# Side-chain changes in an antibody Fv against acyl carrier protein

The surface that this antibody Fv covers on bacterial acyl carrier protein is built from helices and their adjoining loops, with an aspartate-rich stretch beside a patch of aromatic and aliphatic side chains. All structures and binding outcomes described here come from computation, not experiment.

Target sequence: MTDADIRKAFLGELTQIAPDIDADSVGPDDHLQDDLEIDSMDFLNLVTALHQRLGVDIPESDYPKIATLALAVEYLKARIG

Starting design: VH: EVQLVESGGGLVQPGGSLRLSCAASGFMFIFFELNWVRQAPGKGLEWVGQIDDGAYLYTTHYAESVKGRFTISRDDSKNSLYLQMNSLKTEDTAVYYCARIRRRFRGKKQYWGQGTTVTVSS VL: DIVMTQTPLSLSVTPGQPASISCKSSQSLVDDHGYNYLNWVLQKPGQSPQRLIYEASNRDSGVPDRFSGSGSGTDFTLKISRVEAEDVGVYYCMQTYDLVTFGQGTKLEIK

Predicted starting complex, target first:
């Protein structure tokens, strides 16, 4: 998958969980909790959705590594294959 | 509800050591860089340093006034931030605040604790 | 280190009158996307600091609209359109572009 494919997948799952977020306005360094106001339950739902869609298990110790779009693309790219 | 609660302040002699703690709640602690900020009596705010989260390998940064004497650490399993202060000087007398301040990137939220007082006096 | 310089260092204001505080940085605080990493922080008497303004001009949640921030690059201003008694305290500009540094503070008092 390209970086663009991964961004689209991440933003797709994010906006399904938090429909008030406009995918086109998410900056690469916007923080999921601080800037986008994703609560802990929605974040855990996002982790589950990414596992189902991309086949990537994200352990709790790695949660900081997907806290922004830029970090998440880098993390997922390395683990999809 | 976000809370940051500092503890461990007290009276210490010059040359002594003290360890401050900050207990965090109401947010996913592992997501955030964390800061110490101090305020000497009757003076302004002075940033002391910060520690990054695990995505940035827990890298620490310090103000020049404290480099080599102070060490910041964190324990993500206890939602706790620490400041180890060694070789204390009278000019280190201050209220020490724990703060969630995001640097170099956008950061729409910011939180401060109530502070803990350190007095360095003979 | 980025040096932050505030003027004035002290203000005494009649209630209902405007107030203005200037902050200058030794280096530009704007990134390639046009975001200014300049914050305004208020410390009320006996309280912890609290942020009022982020990204030079955005009010934090719950901050009254009589507070406004402006400026870009190296020159920034905080304005209070009508000062109220609850506005007393010390106002700091704070940069988060490269590490964190504060201005000296501006003490606002009611006369």
């Amino acid at each position: 998958m390209t970086d663009a494919d991964i961004r689209k997948a991440f933003l797709g799952e994010l906006t399904q969980i938090a429909p008030d977020i406009d995918a086109d306005s998410v900056g690469p360094d916007d923080h999921l909790q601080d800037d986008l106001e994703i609560d802990s339950m929605d974040f855990l739902n996002l982790v589950t959705a990414l596992h189902q869609r991309l086949g990537v298990d994200i352990p709790e110790s790695d949660y900081p590594k997907i806290a922004t779009l830029a970090l998440a693309v880098e993390y997922l790219k390395a683990r999809i294959g | 509800e976000v809370q940051l609660v500092e503890s461990g302040g007290g009276l210490v002699q010059p040359g002594g050591s003290l360890r401050l703690s900050c207990a965090a709640s109401g947010f996913m602690f592992i997501f955030f860089e964390l800061n110490w900020v101090r305020q000497a009596p009757g003076k302004g705010l002075e940033w002391v340093g910060q520690i990054d989260d695990g995505a940035y390998l827990y890298t620490t940064h310090y103000a020049e006034s404290v480099k080599g004497r102070f060490t910041i650490s964190r324990d993500d399993s206890k939602n706790s931030l620490y400041l180890q202060m060694n070789s204390l000087k009278t000019e280190d007398t201050a209220v020490y605040y724990c703060a969630r301040i995001r640097r170099r990137f956008r950061g729409k939220k910011q939180y401060w604790g109530q502070g803990t007082t350190v007095t360095v006096s003979s | 280190d980025i040096v932050m310089t505030q003027t004035p260092l002290s203000l005494s204001v009649t209630p209902g009158q405007p107030a203005s505080i200037s902050c200058k940085s030794s280096q530009s605080l704007v990134d390639d996307h046009g975001y200014n990493y300049l914050n305004w922080v208020l410390q009320k008497p006996g309280q912890s600091p609290q942020r009022l303004i982020y990204e030079a001009s955005n009010r934090d949640s719950g901050v009254p609209d009589r507070f406004s921030g402006s400026g870009s690059g190296t020159d920034f201003t905080l304005k209070i359109s009508r000062v109220e008694a609850e506005d007393v305290g010390v106002y700091y500009c704070m940069q988060t572009y490269d590490l964190v540094t504060f201005g000296q503070g501006t003490k606002l008092e009611i006369k």

Numbering is sequential along each chain, and binder residues are marked VH or VL. In the starting model, CDR-H1 lies against target F43, Y63 and P64, CDR-H2 reaches target P64, K65 and L71, and the basic CDR-H3 faces target D29, D30, D34 and D35. Each mutant is built on the running best and compared with it.

## 1. VH Y56->D

With VH Y56->D, predicted binding goes down sharply. The tyrosine rests against target L71, whereas the mutant has no reliable placement. A short, charged aspartate is probably a poor partner for leucine.

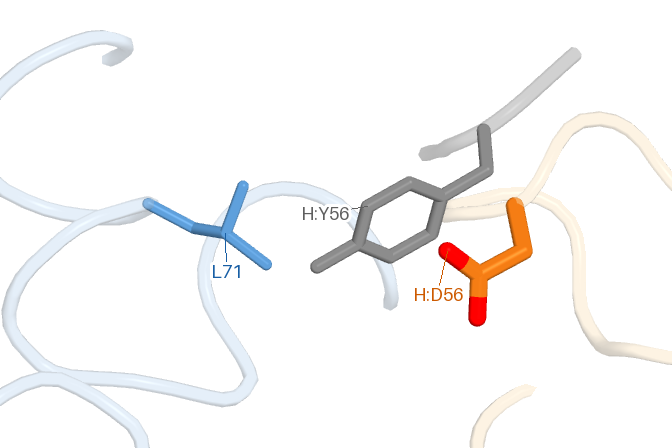
VH Y56->D beside target L71, with the old side chain gray, the new one orange and the target's residues blue. Throughout, dashed lines are the polar contacts of just the one model drawn; the description keeps to bonds found in a majority of the models.

## 2. VH D53->L

The computed outcome of VH D53->L is a large loss of binding. The aspartate sits against target P64, which might seem to suit leucine. That contact does not explain the loss, and the mutant's geometry is uncertain.

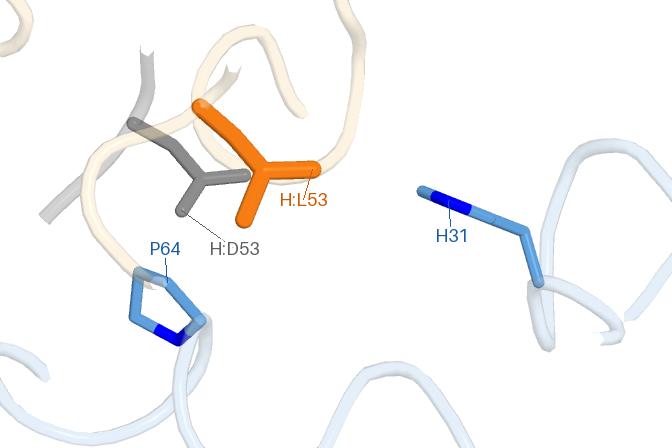
VH D53->L with target H31 and P64.

## 3. VH F31->Y

Judged against the running best, the VH F31->Y mutant's predicted hold is far looser. The phenylalanine lies among target H31, Q33, F43, Y63, P64 and A67. No dependable complex emerges with tyrosine, whose hydroxyl may find neither room nor a partner in this largely nonpolar site.

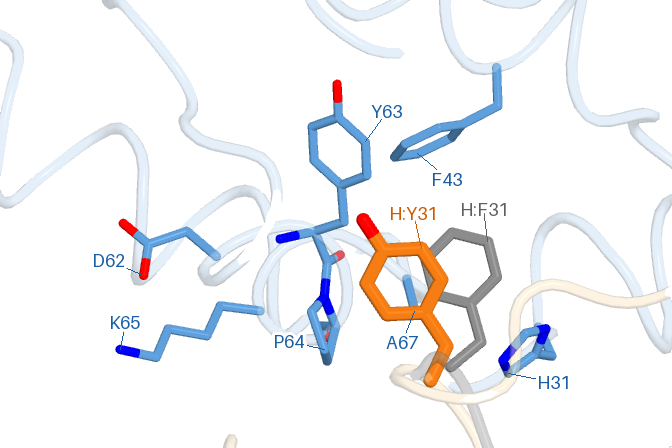
VH F31->Y, overlaid on the earlier pose, with target H31, F43, Y63, P64 and A67.

## 4. VH M28->Q

When VH M28->Q is modeled, the complex is destabilized. Methionine touches target Q33, S40, F43 and Y63, and its backbone hydrogen-bonds to Q33. The mutant's contacts are unresolved, but glutamine, though similar in length, is probably too polar for the aromatic rings.

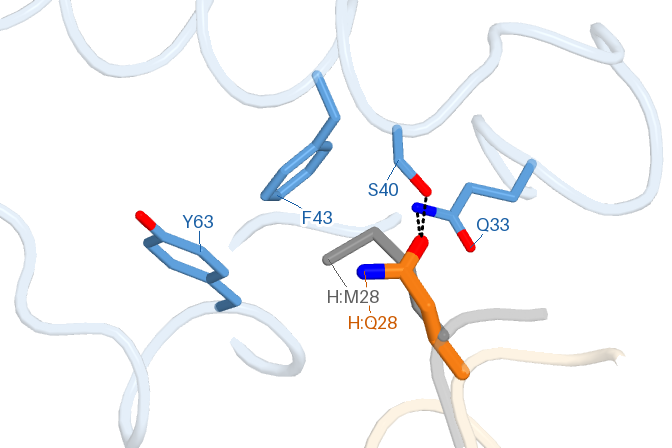
VH M28->Q with target Q33, S40, F43 and Y63.

## 5. VH A55->Q

Prediction places VH A55->Q below the running best. Alanine fits against target P64 and K65, and the mutant cannot be positioned with confidence. The longer, polar glutamine may crowd this close approach.

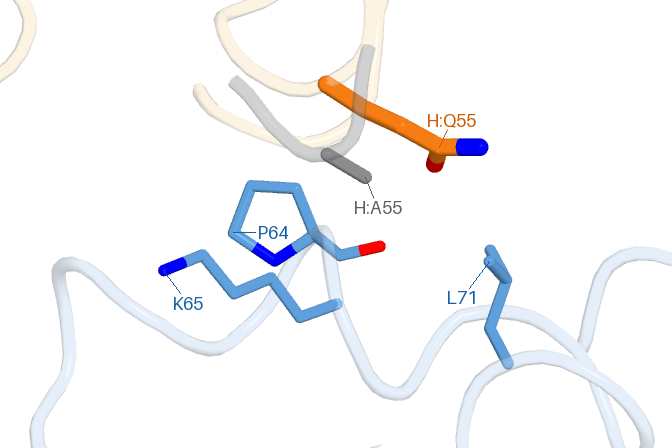
VH A55->Q with target P64, K65 and L71.

## 6. VH F31->I

Once VH F31->I is made, the binder is expected to grip the target far more tightly. Isoleucine keeps contact with target H31, F43, Y63 and P64, gives up Q33 and A67, and adds a backbone hydrogen bond to H31. Nearby, VH M28 trades packing against target Q33 for L44, and VH I30 loses target Y63.

The smaller, branched side chain plausibly lets the loop settle better, which would also fit the loss with bulkier tyrosine. This change is carried forward.

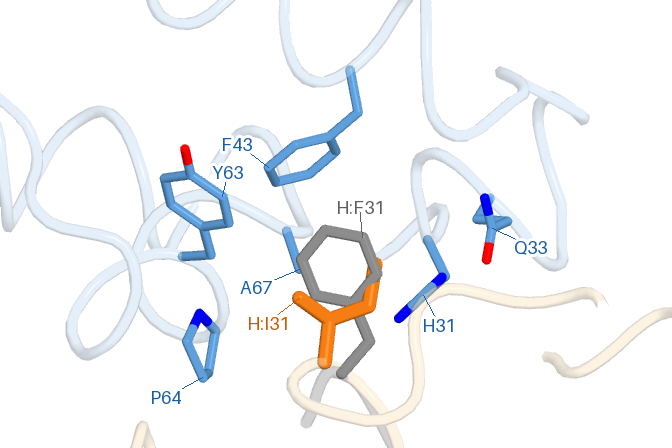
VH F31->I with target H31, Q33, F43, Y63, P64 and A67.

## 7. VH M28->L/I30->G

With VH M28->L/I30->G, computed binding falls steeply, leaving no trustworthy pose. Methionine spans target S40, F43, L44 and Y63, while isoleucine meets target E60 and P64. Leucine may lack the reach, and glycine removes a side chain, but their effects cannot be separated.

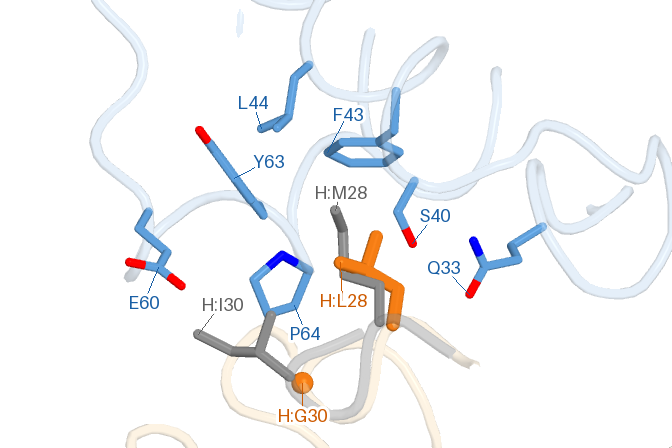
VH M28->L/I30->G, overlaid on the earlier pose, with target S40, F43, L44, E60, Y63 and P64.

## 8. VH R106->N/G107->F

The predicted outcome of VH R106->N/G107->F is a large loss of binding. The arginine only grazes target D30 and D35, and the glycine target D34 and D35. The mutant's placement is uncertain. Lost positive charge, added bulk beside the aspartates, or both could be responsible.

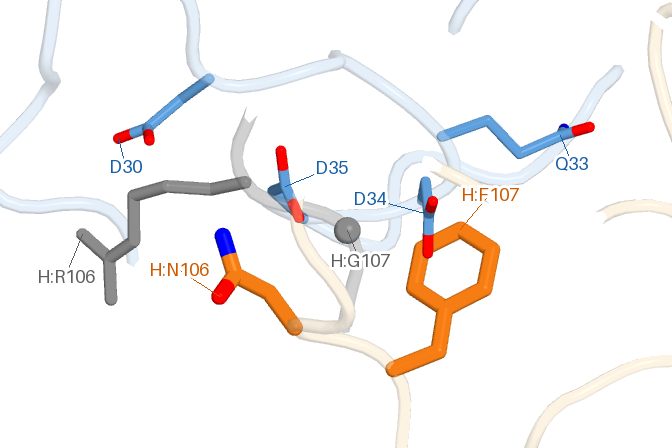
VH R106->N/G107->F, overlaid on the earlier pose, with target D30, Q33, D34 and D35.

## 9. VH I30->Y

Against the running best, the VH I30->Y mutant's modeled hold is much looser. Isoleucine lies against target E60 and P64, whereas tyrosine yields no settled arrangement. Its ring may be too large for the space.

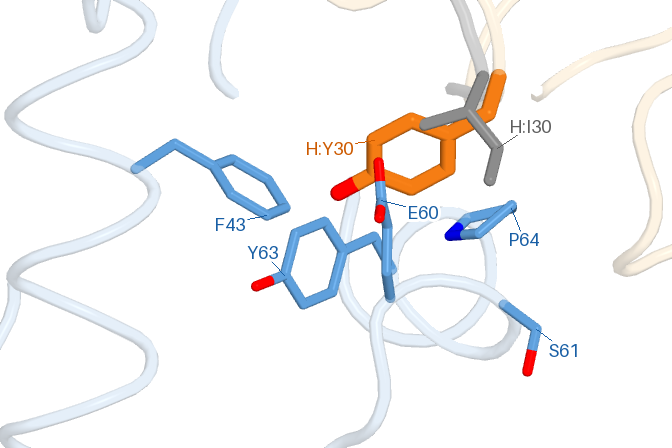
VH I30->Y, overlaid on the earlier pose, with target F43, E60, S61, Y63 and P64.

## 10. VH G107->S

When VH G107->S is modeled, the complex is stabilized. Where glycine merely brushes target D34 and D35, serine hydrogen-bonds to D34, although VH R100 loses its salt bridge to that residue. A small hydroxyl donor appears to suit the carboxylate well enough to offset this. The mutant becomes the running best.

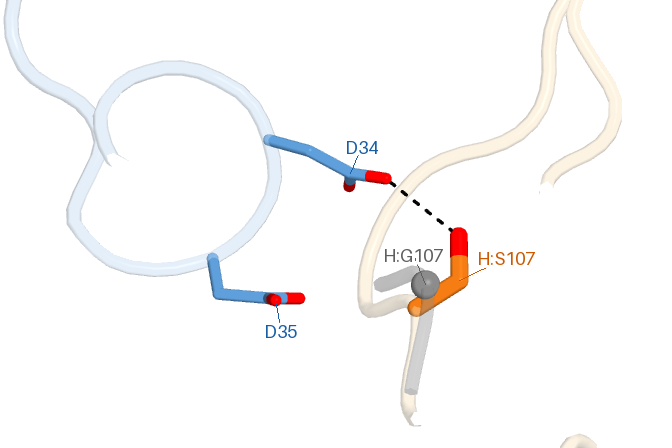
VH G107->S with target D34 and D35.

## 11. VH F32->S/K109->R

Computation places VH F32->S/K109->R far below the running best. Phenylalanine covers target H31, Q33 and D34. Lysine touches target D34 and E37, with a backbone hydrogen bond to D34. The new contacts are undetermined, and either the missing ring or the broader arginine head could be at fault.

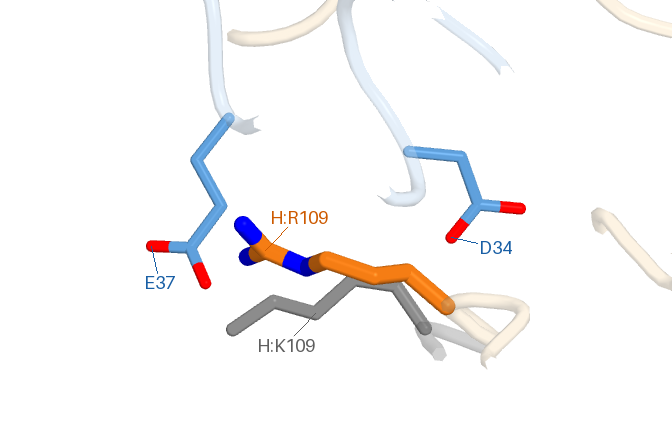
VH K109->R, overlaid on the earlier pose, with target D34 and E37.

## 12. VH L57->D/VL H33->Y

Once VH L57->D/VL H33->Y is made, the binder is predicted to grip more tightly. Neither position has a persistent target contact before or after, and VH K109 stops packing against target D34 and E37. The contacts do not explain the gain, and neither change can be credited alone. Both are carried forward.

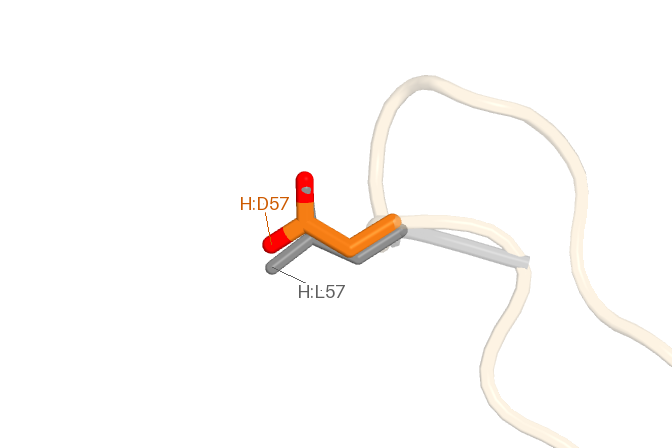
VH L57->D, with no target residue close enough to draw.

## 13. VH L34->M

With VH L34->M, predicted binding stays about the same. Neither side chain steadily engages the target, consistent with a neutral hydrophobic exchange. The running best keeps leucine.

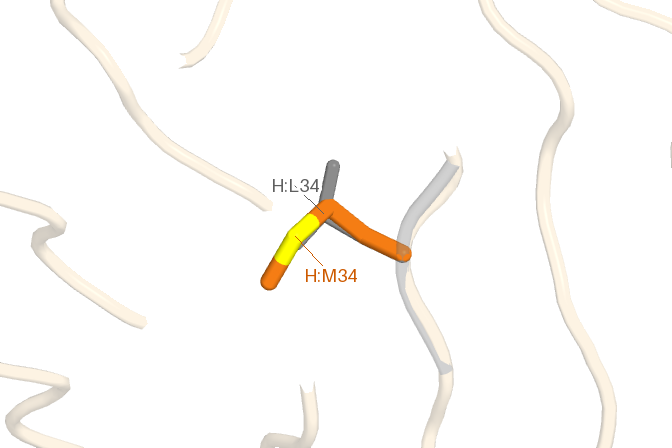
VH L34->M, with no target residue within drawing range.

## 14. VH G54->R

The modeled outcome of VH G54->R is a severe loss of binding. Glycine skims target P64 and K65, and the mutant has no well-defined pose. Arginine may clash, repel that lysine or strain the loop.

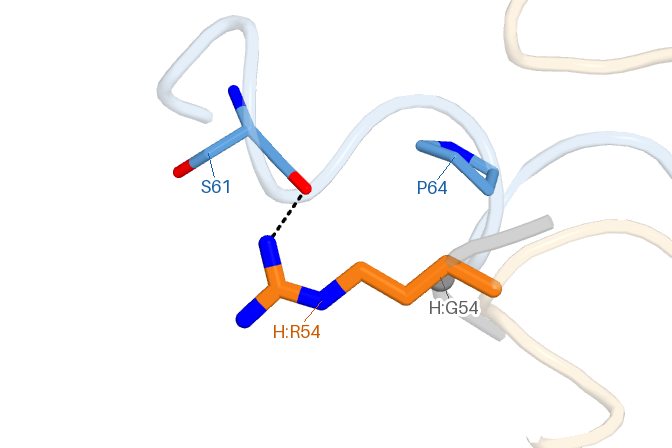
VH G54->R with target S61 and P64.

## 15. VH M28->S/F32->Y

Judged against the running best, the VH M28->S/F32->Y mutant's expected hold is far looser, and its placement is unreliable. Serine probably cannot replace methionine against target F43, L44 and Y63, while tyrosine adds a hydroxyl to the ring that meets target H31, Q33 and D34. Neither change is tested alone.

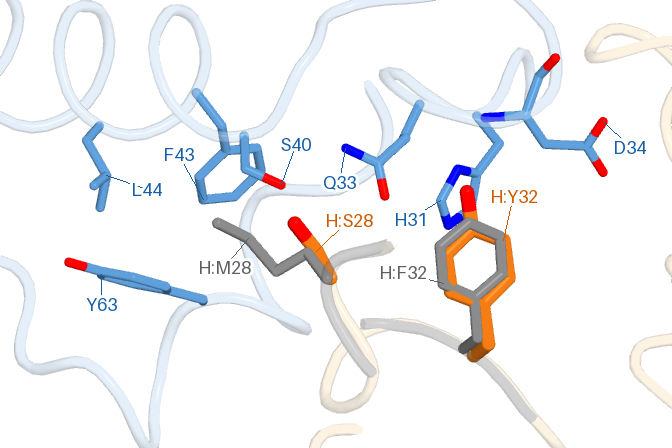
VH M28->S/F32->Y, overlaid on the earlier pose, with target H31, Q33, D34, F43, L44 and Y63.

## 16. VH R103->T

When VH R103->T is modeled, the complex is essentially unaffected. Neither residue makes lasting contact with the target, suggesting that this CDR-H3 charge is dispensable. The change is not kept.

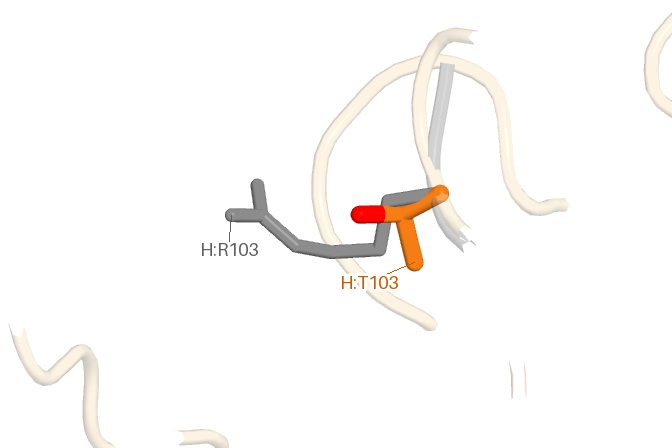
VH R103->T, with no target residue near enough to show.

## The final design and its interface

The best design overall is mutant 12, which carries VH F31->I/L57->D/G107->S and VL H33->Y. It is predicted to bind far better than the start, through a confidently modeled interface.

Final design: VH: EVQLVESGGGLVQPGGSLRLSCAASGFMFIIFELNWVRQAPGKGLEWVGQIDDGAYDYTTHYAESVKGRFTISRDDSKNSLYLQMNSLKTEDTAVYYCARIRRRFRSKKQYWGQGTTVTVSS VL: DIVMTQTPLSLSVTPGQPASISCKSSQSLVDDYGYNYLNWVLQKPGQSPQRLIYEASNRDSGVPDRFSGSGSGTDFTLKISRVEAEDVGVYYCMQTYDLVTFGQGTKLEIK

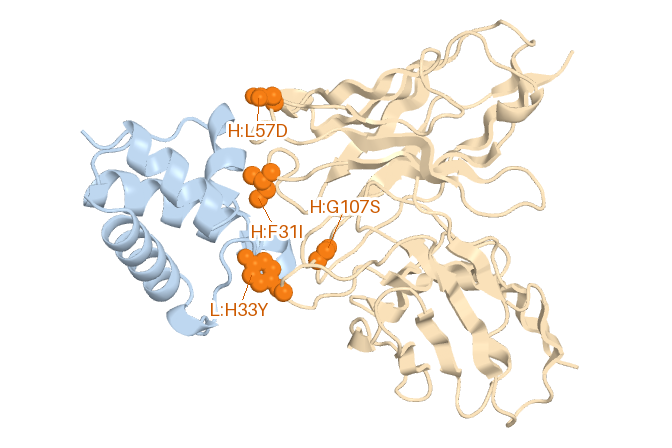
The final complex, with the target pale blue, the binder pale orange and side chains that differ from the start as orange spheres.

Against target F43, L44, Y63 and P64, the predictions favor a nonpolar CDR-H1 of moderate bulk: methionine at VH 28 and isoleucine at VH 30 and 31. Beside these, VH F32 covers target H31, Q33 and D34. In CDR-H2 they favor keeping VH D53, the small VH G54 and A55 near target P64, and the aromatic VH Y56 against target L71.

At target D29, D34 and D35, the favored partners are polar: the charge of VH R102, the hydroxyl of VH S107, and the backbones of VH K108 and K109. VH D57 and VL Y33 are favored as a pair, for reasons that remain unclear. The predictions argue against tyrosine at VH 30 or 31, glutamine at VH 28, leucine at VH 53, long side chains at VH 54 or 55, and aspartate at VH 56.